# An antibody Fv against a Bacteroidota VOC family protein

Our target is a VOC family protein from Bacteroidota: MSTRLLPTLSVRRGKEAVDFYKKAFNAFEIMMVADPEGNIVAELAIDEVHFIVADEAPDYGNYSPESLSGTTIRMGLEVDDPDGVAAQAVASGAQEVYPVADQSYGYRLGCIEDPFGHRWEIFKKLQ

Our starting binder is an antibody Fv: VH: EVQLVQSGAEVKKPGASVKVSCKASGYDIDDYLIYWVRQAPGQGLEWIGEIDTFWDYTNFNEKFKSRATLTVDTSTSTAYLELSSLRSEDTAVYYCARKGPRMYWGQGTLVTVSS VL: DIQMTQSPSSLSASVGDRVTITCKASQNIDFYLAWFQQKPGKAPKGLIYSAKNLFSGVPSRFSGSGSGTDFTLTISSLQPEDFATYYCQQTYDDTYTFGQGTKVEIK

Here is the predicted structure of the unmutated complex.
């Protein structure tokens, strides 16, 4: 077994967030469980890249961007078509933070903010 | 390469139990959920249940919940479906699959229940 | 249980034809719909998840559409290897109900 990184994105409205990532990024739902109150934990895959979405748990120190009025990380998503992926995310309810464009540091890159406050840099390398 | 290899065909009498194995190779069995379906002769597909050992999670079709057990032995990378109190209508080919953006399927295990 | 009804039960088609299969759910299942292909004596193969997303490795001649209760699988140009039975499956709730299947046969 090799080391893998499996980020957990804390959100409010976990079920809605899962639905958004499925629509916005064509994420595949590997697994989802809910407690009796409807709080969820889900593992999703965009192609072979896995991440977790979970309803925030402030009592355990796990806060969403909506609770913090900001985020500490941003998710970099390297794709073949950053223009198309960003457009699909916006059509699914994300807001454009800045448009996909060629950047001086050698990427075609843009940024969207999802409805749950997480930010996604969507990019490819320039040749 | 990812492969799922199932145990061989079984013949059982009504009231008995059967345990079908599904050995995974080419990936860590903890990384994906195992999905079980069956197909009676000449019939469509029927979902039985699913198991994920990483999340300690199982879920069953209500039809099978009282008779079916899903387990995974991570040391042997093998998933198991056990079905008890067999009836003739349980005669079917049983399939395991790895649930994911690319699905891999076992070859199927014929279970025949006859008196 | 959410019932899934496919139409037609069977159809005959020629190589190169555009083939359309429909699946109707007994209640709103949003976009939680998968499509599978199965050849005789073989395991099923995943084609479509979440109504329109291709599983990895599936040819682009397959496409899915629909939401709510009405869903469609389309094969844009039927190939010899596409003669098979096709099943839809709702993935909305934990009963994971399959449709009864649609057999696509050589004309």
């Amino acid at each position: 077994m090799s080391t893998r990184l499996l980020p957990t994105l804390s959100v409010r409205r976990g079920k809605e967030a899962v639905d958004f990532y499925k629509k916005a990024f064509n994420a595949f739902e590997i697994m989802m469980v809910a407690d009796p109150e409807g709080n969820i934990v889900a593992e999703l895959a965009i192609d072979e890249v896995h991440f977790i979405v979970a309803d925030e748990a402030p009592d355990y120190g796990n806060y969403s961007p909506e609770s913090l009025s900001g985020t500490t990380i941003r998710m970099g998503l390297e794709v073949d078509d950053p223009d198309g992926v960003a457009a699909q995310a916006v059509a699914s309810g994300a807001q454009e933070v800045y448009p996909v464009a060629d950047q001086s540091y050698g990427y075609r890159l843009g940024c969207i903010e999802d409805p749950f406050g997480h930010r996604w840099e969507i990019f490819k390398k320039l040749q | 390469e990812v492969q799922l290899v199932q145990s061989g065909a079984e013949v059982k009498k009504p009231g008995a139990s059967v345990k079908v194995s599904c050995k995974a190779s080419g990936y860590d069995i903890d990384d994906y959920l195992i999905y079980w379906v069956r197909q009676a002769p000449g019939q469509g597909l029927e979902w039985i249940g699913e198991i994920d050992t990483f999340w300690d999670y199982t879920n069953f079709n209500e039809k099978f919940k009282s008779r079916a057990t899903l387990t995974v032995d991570t040391s042997t990378s093998t998933a198991y479906l056990e079905l008890s109190s067999l009836r003739s209508e349980d005669t079917a080919v049983y399939y395991c699959a790895r649930k994911g953006p690319r699905m891999y399927w076992g070859q199927g295990t014929l279970v025949t229940v006859s008196s | 249980d959410i019932q899934m009804t496919q139409s037609p039960s069977s159809l005959s088609a020629s190589v190169g034809d555009r083939v359309t299969i429909t699946c109707k759910a007994s209640q709103n299942i949003d976009f939680y719909l998968a499509w599978f292909q199965q050849k005789p004596g073989k395991a099923p193969k995943g084609l479509i998840y979440s109504a329109k997303n291709l599983f990895s490795g599936v040819p682009s001649r397959f496409s899915g559409s629909g939401s709510g209760t009405d869903f469609t699988l389309t094969i844009s140009s039927l190939q010899p290897e596409d003669f098979a039975t096709y099943y839809c499956q709702q993935t909305y709730d934990d009963t994971y109900t399959f449709g009864q299947g649609t057999k696509v046969e050589i004309k």

The site spans target strands carrying F28, I30, M31, E43 and H50, a helix carrying K15, D19, K22 and K23, and nearby loops. The heavy chain mostly covers the strands, while the light chain reaches the helix, N26 and F28. Numbering is sequential along each chain.

Every structure and affinity here is a prediction, with no experiment behind it. Each step is compared with the working design, the best so far.

## Around the target's F28, H50 and helix

We begin with heavy-chain G100F and light-chain F55S, and predicted affinity is far lower. The glycine sat close to the target's F28 and I30, and the phenylalanine rested on F28. Crowding or lost aromatic packing could be responsible, but the mutant cannot be placed reliably.

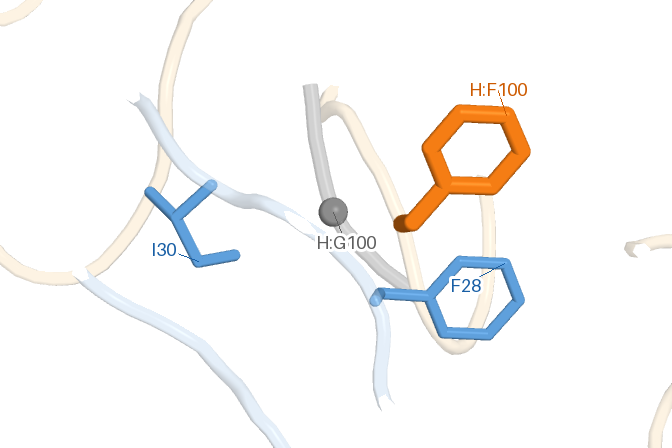
Heavy-chain G100F, with the old side chain gray, the new one orange and target F28 and I30 blue. In every panel, a dashed line is a polar contact in that particular model; only those that persist from model to model count as bonds in the text.

Heavy-chain Y32F with light-chain D30Y also gives much lower predicted affinity. Phenylalanine lacks the hydroxyl of a tyrosine that hydrogen-bonded to the target's E48 and H50. That may outweigh removing the aspartate's repulsion with target D19, though no dependable structure emerges to tell us.

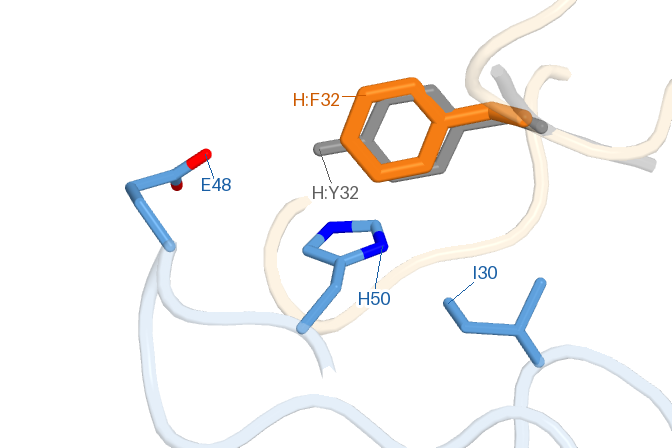
Heavy-chain Y32F with target I30, E48 and H50.

Now light-chain Y32L, which leaves predicted affinity about the same. Leucine keeps the packing on the target's K22 but gives up hydrogen bonds to K15 and D19. Those bonds may be dispensable, or offset by a new one from light-chain K52 to target N26. We keep the tyrosine.

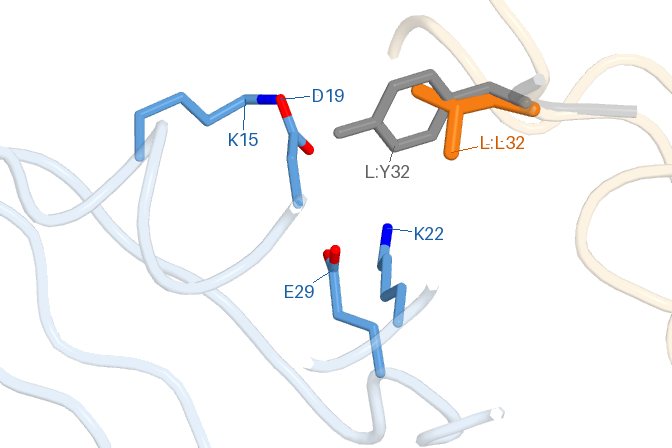
Light-chain Y32L with target K15, D19, K22 and E29.

## The heavy-chain loops on the strands

With heavy-chain I34M and K99R, predicted affinity is lower. Position 34 makes no steady contact either way, and arginine lies on the target's F28 as lysine did. Elsewhere a salt bridge forms to target E48, but packing on I52, V33 and K22 disappears, perhaps the greater loss.

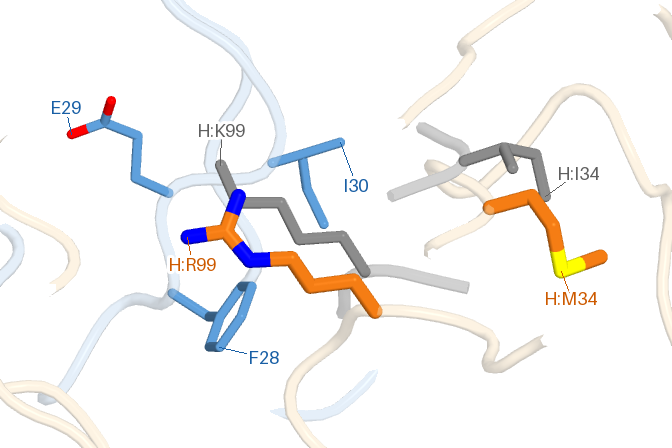
Heavy-chain K99R and I34M with target F28, E29 and I30.

Heavy-chain F54M and W55R likewise lower predicted affinity. Methionine only grazes the target's L6, where phenylalanine packed. Arginine forms a salt bridge with target E43 and keeps M31, but loses tryptophan's contact with V41 and I52. Pairing charges seems a poor trade for covering this hydrophobic patch.

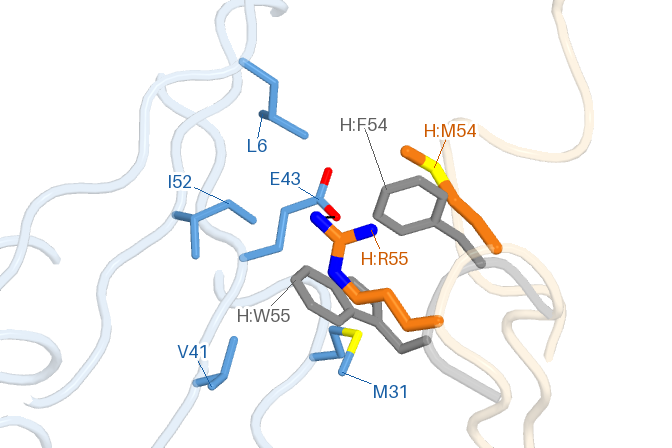
Heavy-chain W55R and F54M with target L6, M31, V41, E43 and I52.

Combine heavy-chain P101E with light-chain Y32L, and predicted affinity is essentially unchanged. The leucine behaves as before. Glutamate trades proline's packing on the target's F28 and A45 for contact with E48 and a hydrogen bond to H50. Heavy-chain R102 gains a salt bridge to E48 as heavy-chain Y32 loses its bond there. Gains and losses apparently balance, and neither mutation is kept.

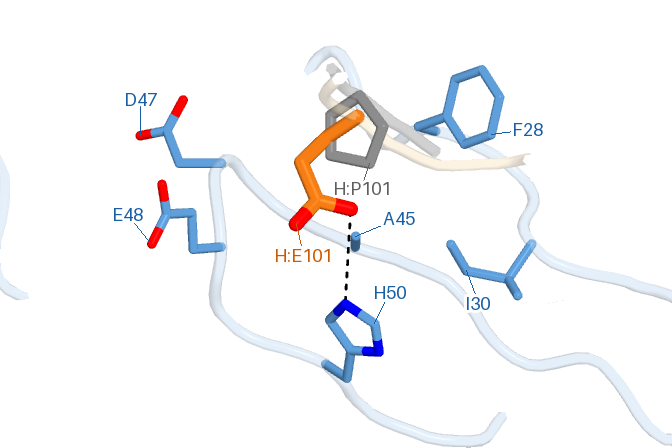
Heavy-chain P101E with target F28, A45, D47, E48 and H50.

## The target's N26 loop, helix and neighboring strand

Next come heavy-chain L33A and light-chain N53T, and predicted affinity is far higher. Alanine brushes the target's I30 as leucine did, and threonine rests on N26 as asparagine did. These contacts do not explain the gain, and we cannot credit either mutation alone. Both enter the working design.

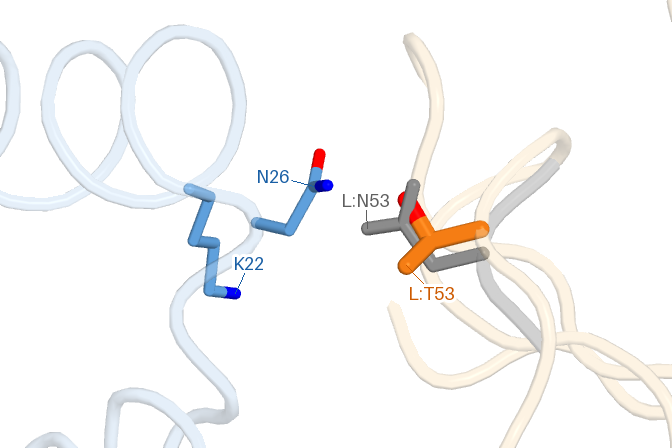
Light-chain N53T with target K22 and N26.

For light-chain Y32W, predicted affinity is lower. Tryptophan spreads over the target's D19, K22 and K23 without tyrosine's hydrogen bonds, while light-chain F31 loses its packing on D19 and K22. Since leucine shed the same bonds harmlessly, the likelier problem is a large ring displacing its neighbor.

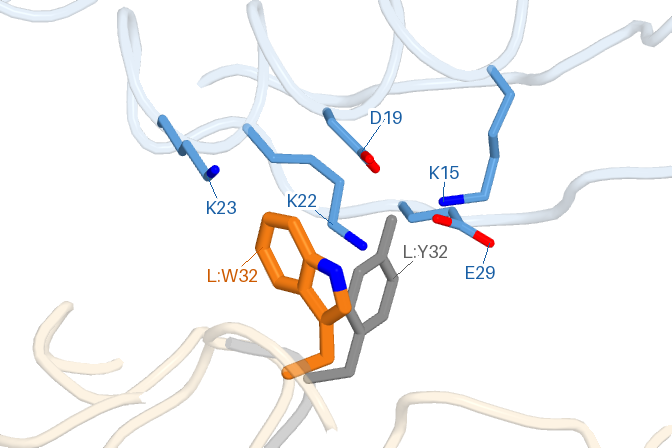
Light-chain Y32W with target K15, D19, K22 and K23.

Heavy-chain Y57M makes no real difference to predicted affinity. Methionine covers the target's M31 and V33 just as tyrosine did, suggesting that nonpolar surface is enough here. The tyrosine stays.

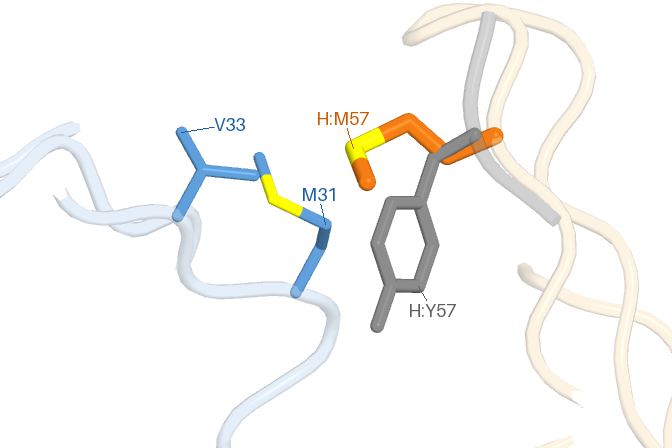
Heavy-chain Y57M with target M31 and V33.

When we pair heavy-chain G100L with light-chain Y32I, predicted affinity is much lower, and the binding position becomes uncertain. Isoleucine cannot make tyrosine's hydrogen bonds to the helix, but neither could leucine. Suspicion falls on replacing the glycine beside the target's F28 and I30, where space may be short, although that change is never tested alone.

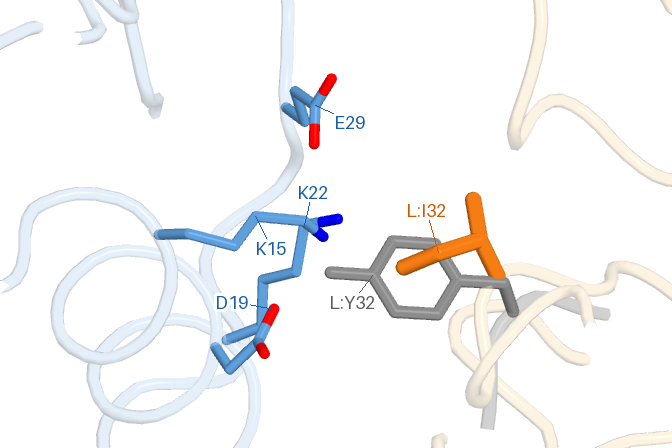
Light-chain Y32I with target K15, D19, K22 and E29.

Light-chain Y49H, in the framework, lowers predicted affinity. Histidine still lies against the target's F28, but the hydrogen bond to the backbone of N26 is gone. The shorter side chain probably cannot reach as far as tyrosine's hydroxyl.

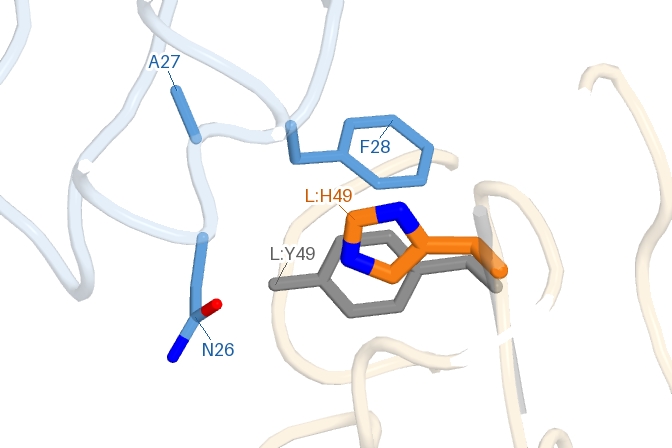
Light-chain Y49H with target N26, A27 and F28.

What about light-chain F31R and Y32R? Predicted affinity is far lower. The rings packed along the target's helix, with tyrosine hydrogen-bonding to K15 and D19. The arginines instead bring positive charge close to target K23 and K22. Light-chain R32 finds a salt bridge with target E29, apparently too little to offset repulsion and lost packing.

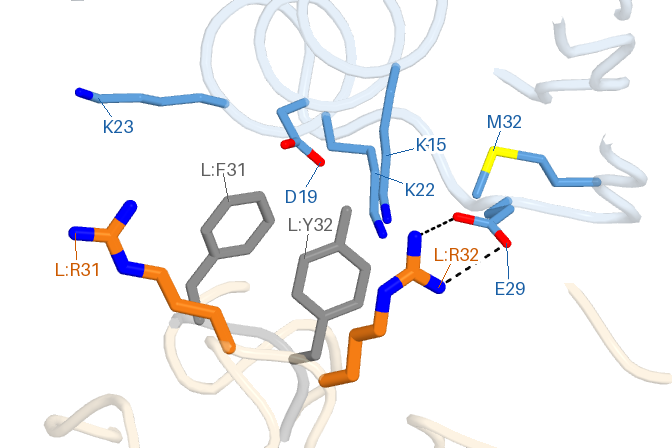
Light-chain Y32R and F31R with target K15, D19, K22, K23 and E29.

Heavy-chain K99I with light-chain Y49G again yields far lower predicted affinity. Both original residues leaned on the target's F28, and glycine also forfeits tyrosine's bond to the N26 backbone. Stripping away that support is a plausible cause, but the new complex is too uncertain to inspect.

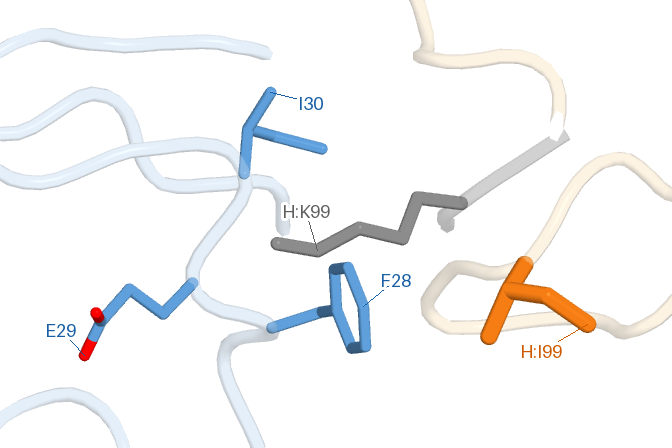
Heavy-chain K99I with target F28, E29 and I30.

## The target's acidic side and the light-chain edge

With heavy-chain D52Y, predicted affinity is higher. Aspartate touched the target's M31 but held a negative charge near E43. Tyrosine hydrogen-bonds to E43 and packs against it, I30 and M31, although heavy-chain W55 gives up its own packing on E43. Turning repulsion into a hydrogen bond while covering more surface probably explains the gain, and we carry it forward.

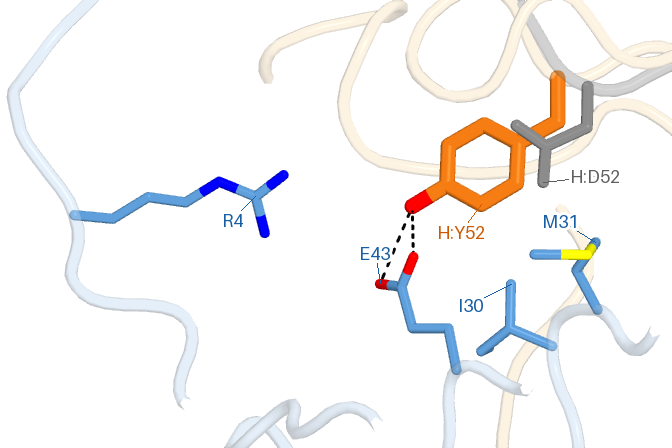
Heavy-chain D52Y with target R4, I30, M31 and E43.

After heavy-chain F54G and light-chain Y49W, predicted affinity is much lower. Glycine abandons the target's L6. Tryptophan packs on N26 and F28 but, like histidine, misses the backbone hydrogen bond. Either loss could matter, and new contacts between heavy-chain W55 and target V33 and A42 do not appear to compensate.

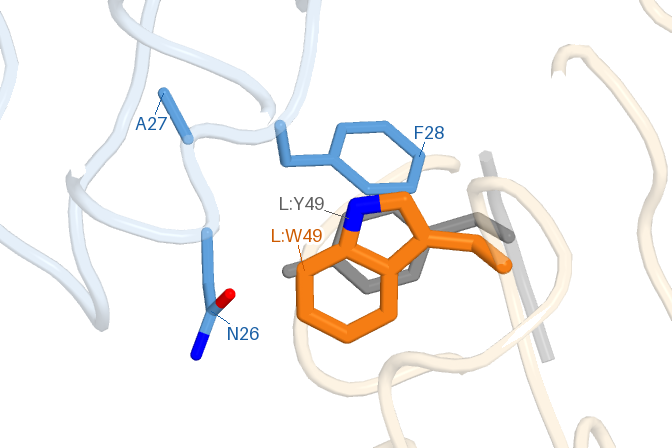
Light-chain Y49W with target N26, A27 and F28.

Heavy-chain A33P and P101E together give higher predicted affinity. Proline settles against the target's I30, which alanine only skimmed. Glutamate leaves target F28, keeps A45 and D47, reaches E48 and hydrogen-bonds to H50, while heavy-chain Y32 again loses its bond to E48. Because P101E looked neutral earlier, the new proline may be the main contributor, but the background differs and neither is isolated. Both join the working design.

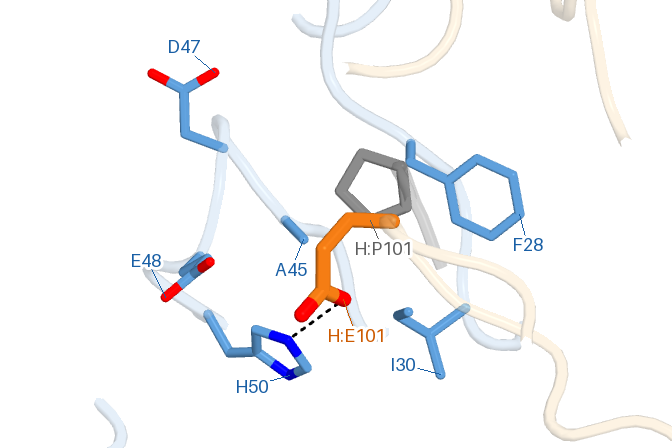
Heavy-chain P101E with target F28, A45, D47, E48 and H50.

Light-chain S50T brings lower predicted affinity. Serine lightly touched the target's K22, and threonine grazes both K22 and A27, while light-chain Y32 regains packing on K22. These contacts offer no clear reason for the decline, and serine stays.

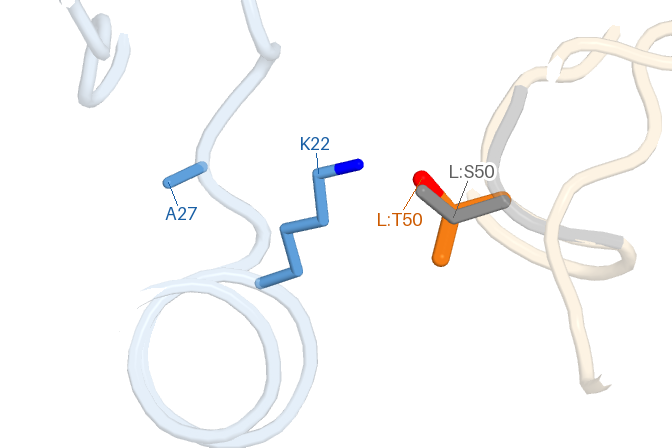
Light-chain S50T with target K22 and A27.

## The whole interface

The best design carries heavy-chain L33P, D52Y and P101E with light-chain N53T. Its interface is confidently modelled, and its predicted affinity is far higher than at the start.

Here is its sequence: VH: EVQLVQSGAEVKKPGASVKVSCKASGYDIDDYPIYWVRQAPGQGLEWIGEIYTFWDYTNFNEKFKSRATLTVDTSTSTAYLELSSLRSEDTAVYYCARKGERMYWGQGTLVTVSS VL: DIQMTQSPSSLSASVGDRVTITCKASQNIDFYLAWFQQKPGKAPKGLIYSAKTLFSGVPSRFSGSGSGTDFTLTISSLQPEDFATYYCQQTYDDTYTFGQGTKVEIK

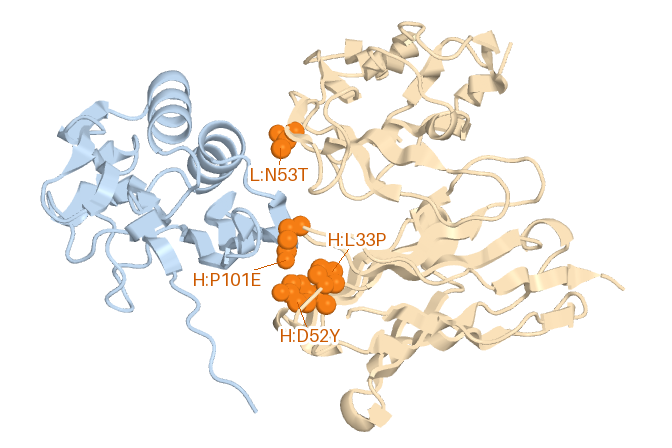
The final complex, with the target pale blue, the binder pale orange and side chains that differ from the start as orange spheres.

## What this target wants

On the strands, the predictions favor rings with well-placed hydrogen bonds. Heavy-chain Y52 and W55 bond to target E43 and cover the hydrophobic patch around M31, while heavy-chain F54 covers target L6. Heavy-chain Y32 and P33 rest on target I30, and heavy-chain Y32 and E101 bond to H50. Heavy-chain 57 accepts tyrosine or methionine. At the edges, heavy-chain D31 and R102 form salt bridges with target R4 and E48.

Target F28 is best served by heavy-chain K99 and light-chain Y49 and F55, with heavy-chain G100 left small. At target N26, the favored design has light-chain T53 packing and light-chain Y49 bonding to the backbone. The helix suits light-chain F31 beside tyrosine or leucine at light-chain 32.

The predictions argue against negative charge at heavy-chain 52, arginines facing the helix's lysines, tryptophan at light-chain 32, threonine at light-chain 50, and trading aromatic packing for a salt bridge. Preferences drawn only from paired mutations remain the least certain.